# Tuning a minibinder against the acetolactate synthase small subunit

The target is a bacterial acetolactate synthase small subunit: MLEKHTLIITVLNSSGVLARISGLLSQRGYNIESVIGAPTENPNIYKISLVVSGTEEHIEQITKQLNKLIDTIRVTDISHKDNYIVREYIILKLEVKEKNRSDFFNLARVFKANLIDVAMDHVILELAGSPRKIDRFIEMVHSYGIQEYIRSGEFAMAEYQTPKKGDNKNGD

The starting binder has 65 residues: SRIKSFFGSPIQDKNGDLWLRLIIFYEDPVDVDPEELESESFSADDIQVENDGDKVEVRIPMRKN

Folding the sequences together gives this model.
Amino acid sequence: MLEKHTLIITVLNSSGVLARISGLLSQRGYNIESVIGAPTENPNIYKISLVVSGTEEHIEQITKQLNKLIDTIRVTDISHKDNYIVREYIILKLEVKEKNRSDFFNLARVFKANLIDVAMDHVILELAGSPRKIDRFIEMVHSYGIQEYIRSGEFAMAEYQTPKKGDNKNGD
Amino acid sequence: SRIKSFFGSPIQDKNGDLWLRLIIFYEDPVDVDPEELESESFSADDIQVENDGDKVEVRIPMRKN
């Protein structure tokens, strides 16, 4: 059974880390849906968010391979966890004819999208939210003539969760 | 040069082939050679690289199976 998994990979920010990860991601059997890498509050530590679909065996295999990379500190599969905040960012360029602008702007306001650039016949906007919210926005604006967009992939961060709350059985 | 950030997602070209497209931002301008990204899974000839200062776009073929 194919499942979508989000893996958070914490690595040292060293030269060659991208080549090592890219080589792994291109291997057979891995369907990569997105990958993001960015530095953390510690300049020597890099976090990579990887969204991959595959069987449980494939996910276990890629997790093992990621853990074996010399720069890897930790790999966490958050797909089995419901205590993570997941967000995505998108920039869209659309054709919005004058007669449709009012309806379009109302829709953008409902989704809380920001207008970056407005010109005679096109609009560039940004939206941040859950991956599902972004999917719905794309669907809703499809009729306005999407010229292009780029999605960031998924950012994820654990909510506060401590063992002491688990000791109480009744986390607050 | 050190990598500042990167992101990637699959894209489909006009022939229907799938690629992992990576957009990589470096701390300083770079000129990445496709051979620097070579692996057991693909050779430099399989990779497309477009350099633009401190930004590099890389396209890596996605494996079928």
């Amino acid at each position: 059974m194919l499942e979508k998994h989000t893996l958070i990979i914490t690595v040292l920010n060293s030269s060659g880390v991208l080549a090592r990860i890219s080589g792994l991601l291109s291997q057979r059997g891995y369907n990569i849906e997105s990958v993001i890498g960015a530095p953390t509050e510690n300049p020597n530590i890099y976090k990579i968010s990887l969204v991959v679909s595959g069987t449980e065996e494939h996910i276990e295999q890629i997790t093992k391979q990621l853990n074996k990379l010399i720069d890897t500190i930790r790999v966490t599969d958050i797909s089995h966890k419901d205590n993570y905040i997941v967000r995505e960012y998108i920039i869209l360029k659309l054709e919005v004819k004058e007669k449709n602008r009012s309806d379009f702007f109302n829709l953008a306001r409902v989704f809380k999208a920001n207008l970056i650039d407005v010109a005679m016949d096109h609009v560039i906007l940004e939206l941040a939210g859950s991956p599902r919210k972004i999917d719905r926005f794309i669907e809703m604006v499809h009729s306005y003539g999407i010229q292009e967009y780029i999605r960031s992939g998924e950012f994820a961060m654990a909510e506060y969760q401590t063992p002491k709350k688990g000791d109480n059985k009744n986390g607050d | 040069s050190r990598i500042k950030s990167f992101f990637g997602s699959p894209i489909q070209d006009k022939n229907g082939d799938l690629w992992l497209r990576l957009i990589i931002f470096y701390e300083d301008p770079v000129d990445v050679d496709p051979e620097e990204l070579e692996s057991e899974s693909f050779s430099a000839d399989d990779i497309q690289v477009e350099n633009d200062g401190d930004k590099v776009e890389v396209r890596i073929p996605m494996r079928k199976n």

The site combines a target strand with a neighboring helix. The binder's first strand lies along the target strand, with backbone hydrogen bonds from binder F6 to target G37 and from binder G8 to target V35. On the helix, binder I24, L20 and F42 rest against target L18, L25 and the G23 and S26 pair, respectively.

All structures here are predicted, and every outcome comes from comparing computed interfaces, with nothing measured. Each step mutates the best design so far, called the reference, and its mutations are kept only if they improve on it.

## Step 1: F6->Y/P10->L

This pair scores below the reference. Binder F6 sits among target L18, I36, G37 and I48, while binder P10 meets target I32 and E33. The variant cannot be placed reliably, so either the added hydroxyl or the replacement of proline could be responsible.

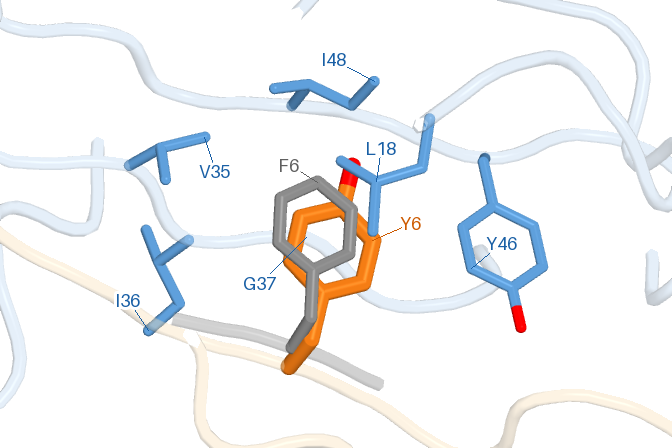
F6->Y near target L18, I36 and I48, with the old side chain gray, the new one orange and target residues blue. Throughout, dashed lines are the polar contacts of just the one model drawn; the text goes by what most predictions agree on, which may be fewer bonds.

## Step 2: R2->K/K4->R

Predicted affinity holds steady. Binder R2 had a hydrogen bond to the backbone of target P43, whereas K2 finds no lasting partner. Binder position 4 trades a backbone hydrogen bond to target Y46 for glancing contacts. Both swaps conserve positive charge, and the lost bonds appear to matter little.

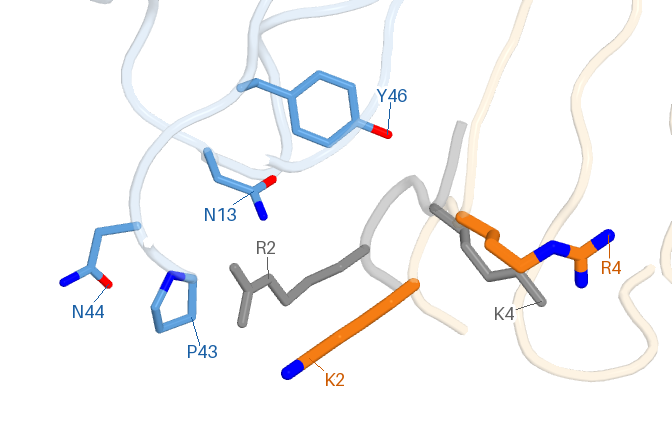
R2->K and K4->R with target N13, P43, N44 and Y46.

## Step 3: S9->A/I24->R

These mutations are predicted to weaken binding. Binder S9 only grazes target E33, but binder I24, on the second strand, leans on target L18. Placing a charge against that leucine is the likelier problem, though the pair is not separated and its binding geometry is uncertain.

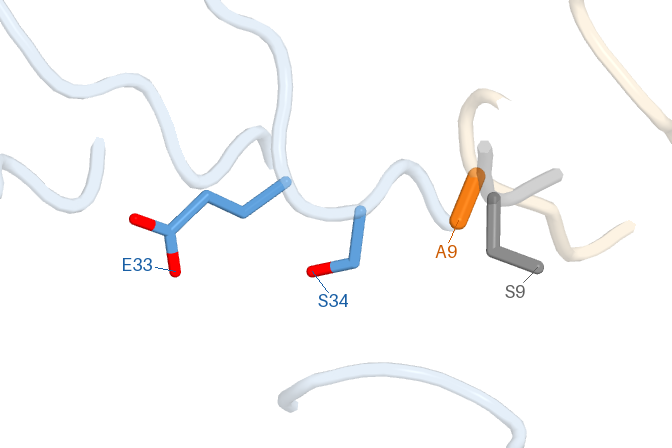
S9->A beside target E33 and S34.

## Step 4: G8->R/P10->R

Predicted affinity falls sharply, and no dependable arrangement emerges. Binder G8 pairs with the backbone of target V35, where having no side chain may allow a close approach. Long, charged arginines here and at position 10 plausibly crowd the paired strands.

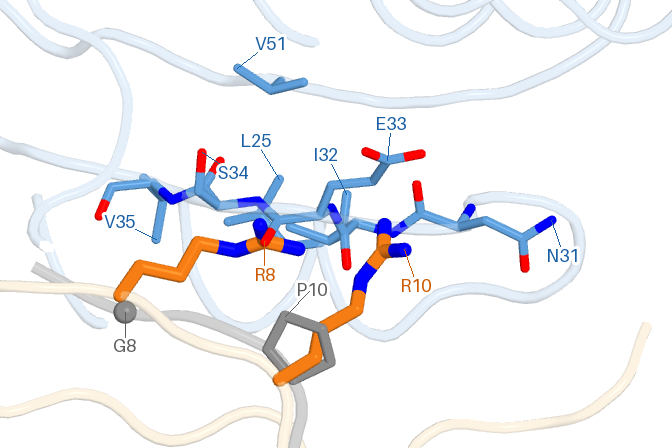
G8->R and P10->R, laid onto the reference's pose, with target L25, I32, E33 and V35.

## Step 5: R2->K/F6->Y

The variant scores level with the reference. Binder K2 again loses the bond to target P43. Binder Y6 retains the contacts of phenylalanine and adds target Y46, while binder P61 gains a backbone hydrogen bond to target S26. Tyrosine thus seems tolerated, which casts suspicion on P10->L in step 1.

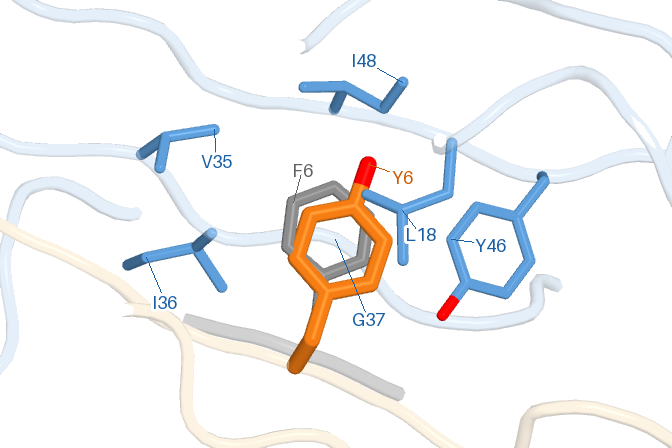
F6->Y among target L18, G37, Y46 and I48.

## Step 6: F6->H

This single mutation is predicted to destabilize the complex. Histidine is smaller and more polar than phenylalanine or tyrosine, so it probably suits the greasy surface of target L18, I36 and I48 less well. The model offers no trustworthy placement to confirm this.

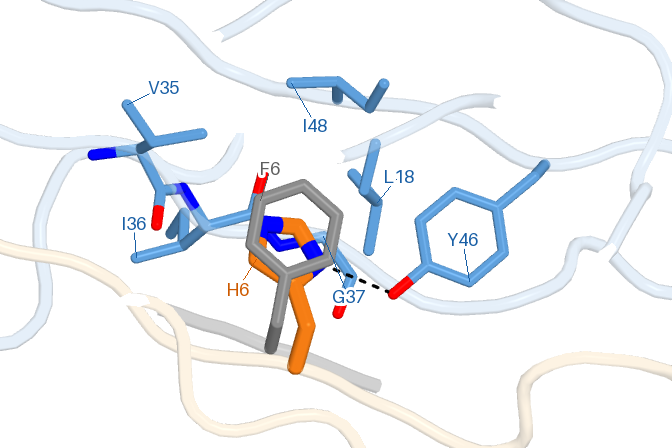
F6->H with target L18, I36 and I48.

## Step 7: F7->L/S41->Y

Predicted affinity rises, and this variant becomes the reference. Binder S41, in a loop, only brushed the target, whereas Y41 lies against target G23, L24 and Q27. A helix glycine leaves room for a flat ring, which may explain the gain, though neither mutation is tested alone. Binder L7 keeps target I36 but loses I150, and binder L20 leaves target L25.

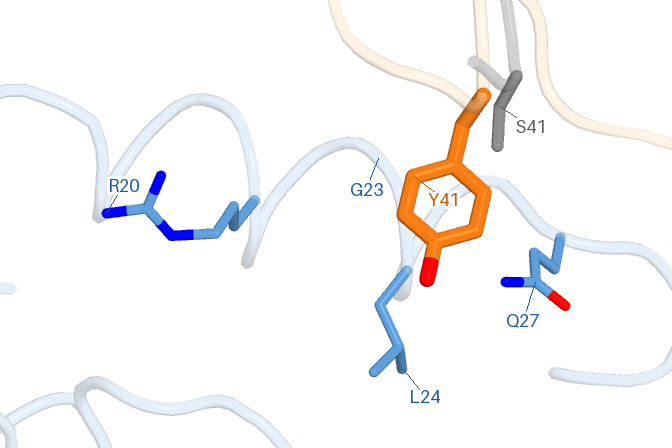
S41->Y near target G23, L24 and Q27, with the old binder laid onto the new pose.

## Step 8: F6->V/I24->M

The pair scores below the reference, with its position on the target unresolved. Binder F6 and I24 both touch target L18, so one hydrophobic patch is disturbed twice. Valine may be too short to replace the ring, and flexible methionine could also carry a cost.

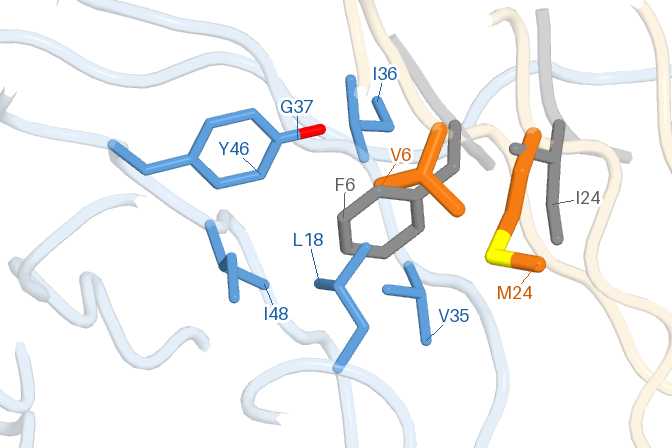
F6->V and I24->M around target L18, Y46 and I48.

## Step 9: P10->Q

Glutamine is predicted to strengthen binding and is carried forward. Binder P10 rested on target I32 and E33. Q10 still touches I32 and now hydrogen bonds to its backbone through both main chain and side chain. Proline has no backbone NH, so replacing it plausibly extends the strand pairing. The gain comes despite binder R63 and K64 losing contact with target R28.

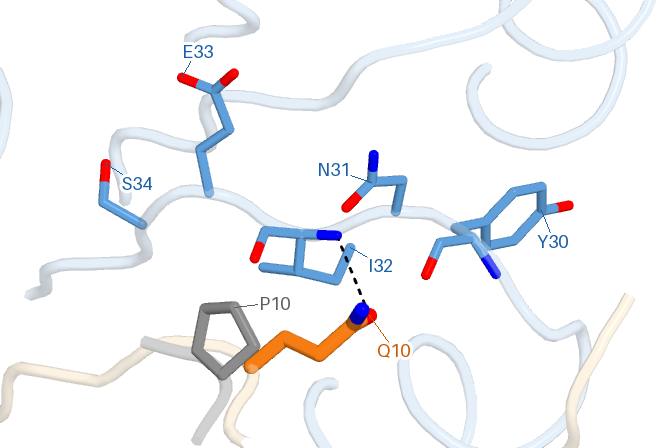
P10->Q alongside target N31, I32 and E33.

## Step 10: L22->S/E38->D

The result scores far below the reference and has no credible bound geometry. Binder L22 only skims target L18, S22 and V35, and binder E38 hardly reaches target A19, so contacts do not explain the size of the drop. Perhaps serine removes hydrophobic support for the binder's own sheet.

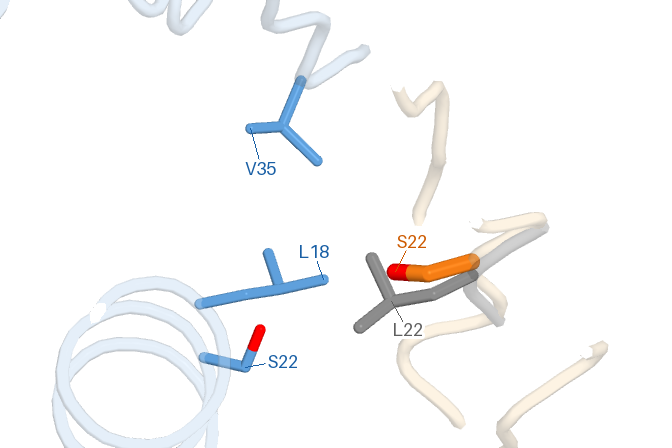
L22->S facing target L18, S22 and V35.

## Step 11: L20->F

Predicted affinity is essentially unchanged, so the reference stands. Binder L20 touches target S22, and the larger ring also reaches S26 and V35. Elsewhere, binder L22 and P61 gain contacts while I3 and S5 lose theirs, so the effects may cancel.

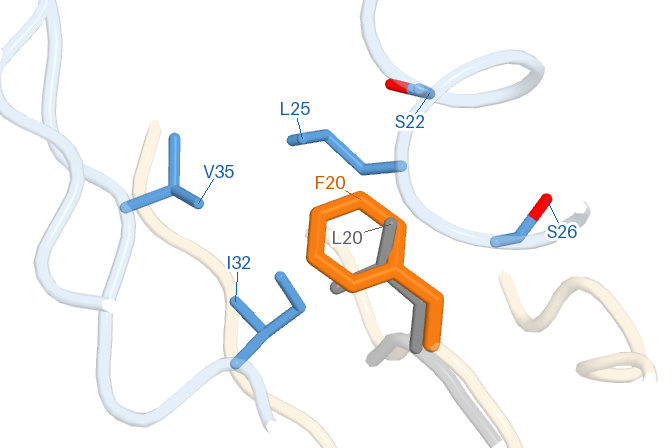
L20->F with target S22, S26 and V35.

## Step 12: S9->Q/L37->K

These mutations score about the same as the reference. Binder Q9 stays as peripheral to target I32, E33 and S34 as serine was, and K37 gives up a faint contact with target A19. Binder Y41 and F42 also shed some packing without evident cost.

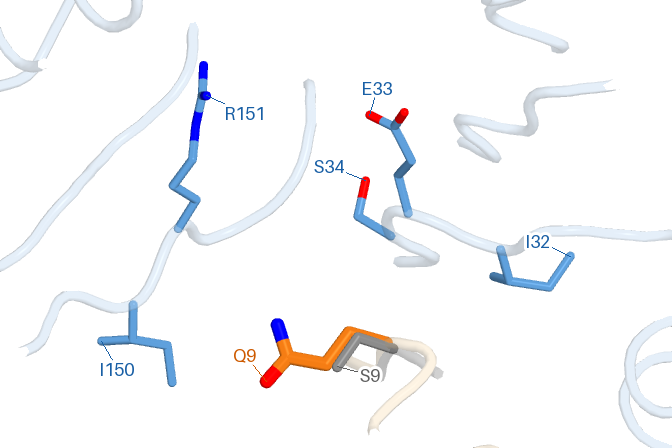
S9->Q near target I32, E33 and S34.

## Step 13: S5->W/Q10->F

The pair is predicted to destabilize the complex severely, leaving the binder's placement in doubt. Phenylalanine cannot reproduce the side-chain hydrogen bond from binder Q10 to target I32. Tryptophan also adds considerable bulk where binder S5 meets target A38, so either could disrupt the first strand.

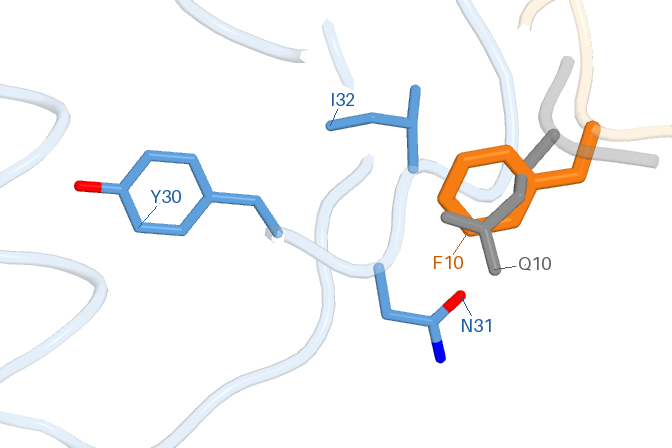
Q10->F beside target Y30, N31 and I32.

## Step 14: S5->Y

Predicted binding hardly moves, and serine stays. Binder Y5 contacts target A38 just as S5 does, while binder Y41 slips off target L24. Room for a ring here points toward Q10->F in step 13, although tryptophan is larger than tyrosine.

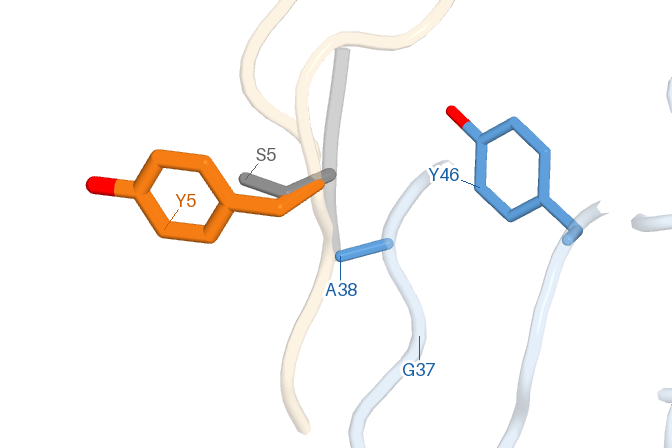
S5->Y with target G37, A38 and Y46.

## Step 15: L20->F/L37->W

Together these score above the reference and replace it. Binder F20 extends from target S22 to L25, I32 and V35. Binder W37 covers target L18 and A19, where leucine scarcely reached A19, and binder L22 and I60 gain helix contacts. Since L20->F alone was neutral, the broad tryptophan ring probably supplies the gain, alone or in cooperation with F20.

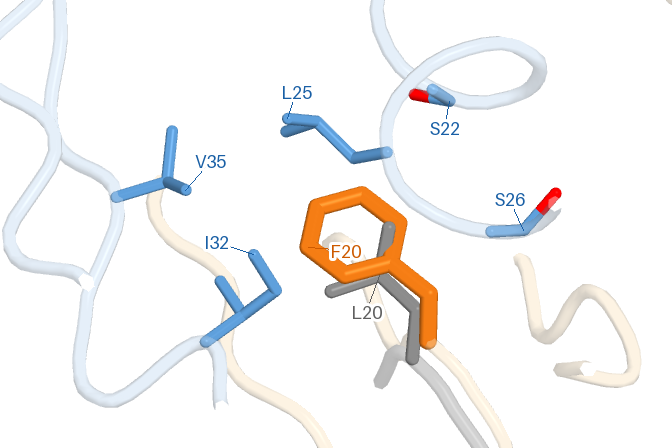
L20->F among target S22, L25, I32 and V35.

## Step 16: I3->V/L7->F

Predicted affinity rises, and both mutations are kept. Binder V3 settles against target Y46, and the restored F7 against target I36, where the previous residues made only light contact. Binder R63 also gains hydrogen bonds to target G23 and S26, while Q10 loses its side-chain bond to target I32. Closer packing may help, but the credit cannot be divided.

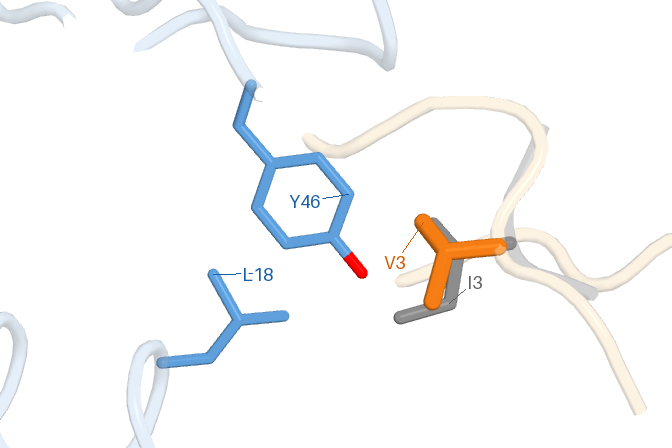
I3->V near target L18 and Y46.

## What this target wants from a binder

The best design comes from step 16, carries I3->V/P10->Q/L20->F/L37->W/S41->Y and scores far above the start: SRVKSFFGSQIQDKNGDLWFRLIIFYEDPVDVDPEEWESEYFSADDIQVENDGDKVEVRIPMRKN

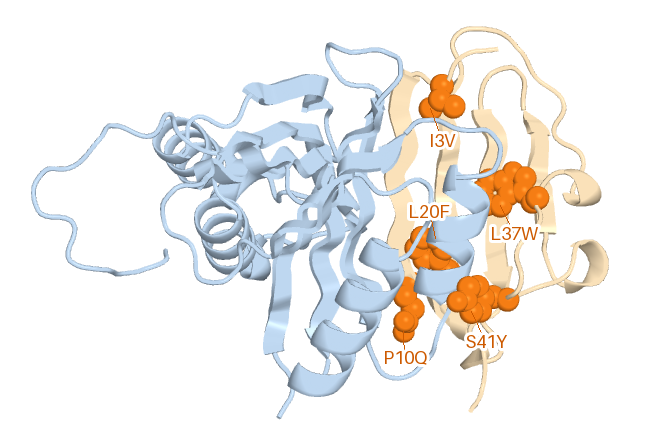
The final complex, with the target pale blue, the binder pale orange and side chains that differ from the start as orange spheres.

In this confidently modelled interface, binder F6, G8 and Q10 pair with the backbone of target G37, V35 and I32. Along that binder strand, the predictions favor phenylalanine or tyrosine at 6, glycine at 8 and glutamine at 10, which now also hydrogen bonds to target N31. Binder V3 and F7 are favored as a pair.

Over the target helix, the predictions favor aromatic side chains: binder W37 on target L18 and A19, Y41 on G23 and L24, and F20 between helix and strand. Each entered alongside another mutation, so their individual worth is less certain.

The predictions argue against histidine at binder position 6 and, from paired mutations only, against valine at 6, arginine at 8, leucine, arginine or phenylalanine at 10, and polar replacements for L22 or I24. Binder positions 2, 4, 5 and 9 each tolerate some change with no predicted benefit.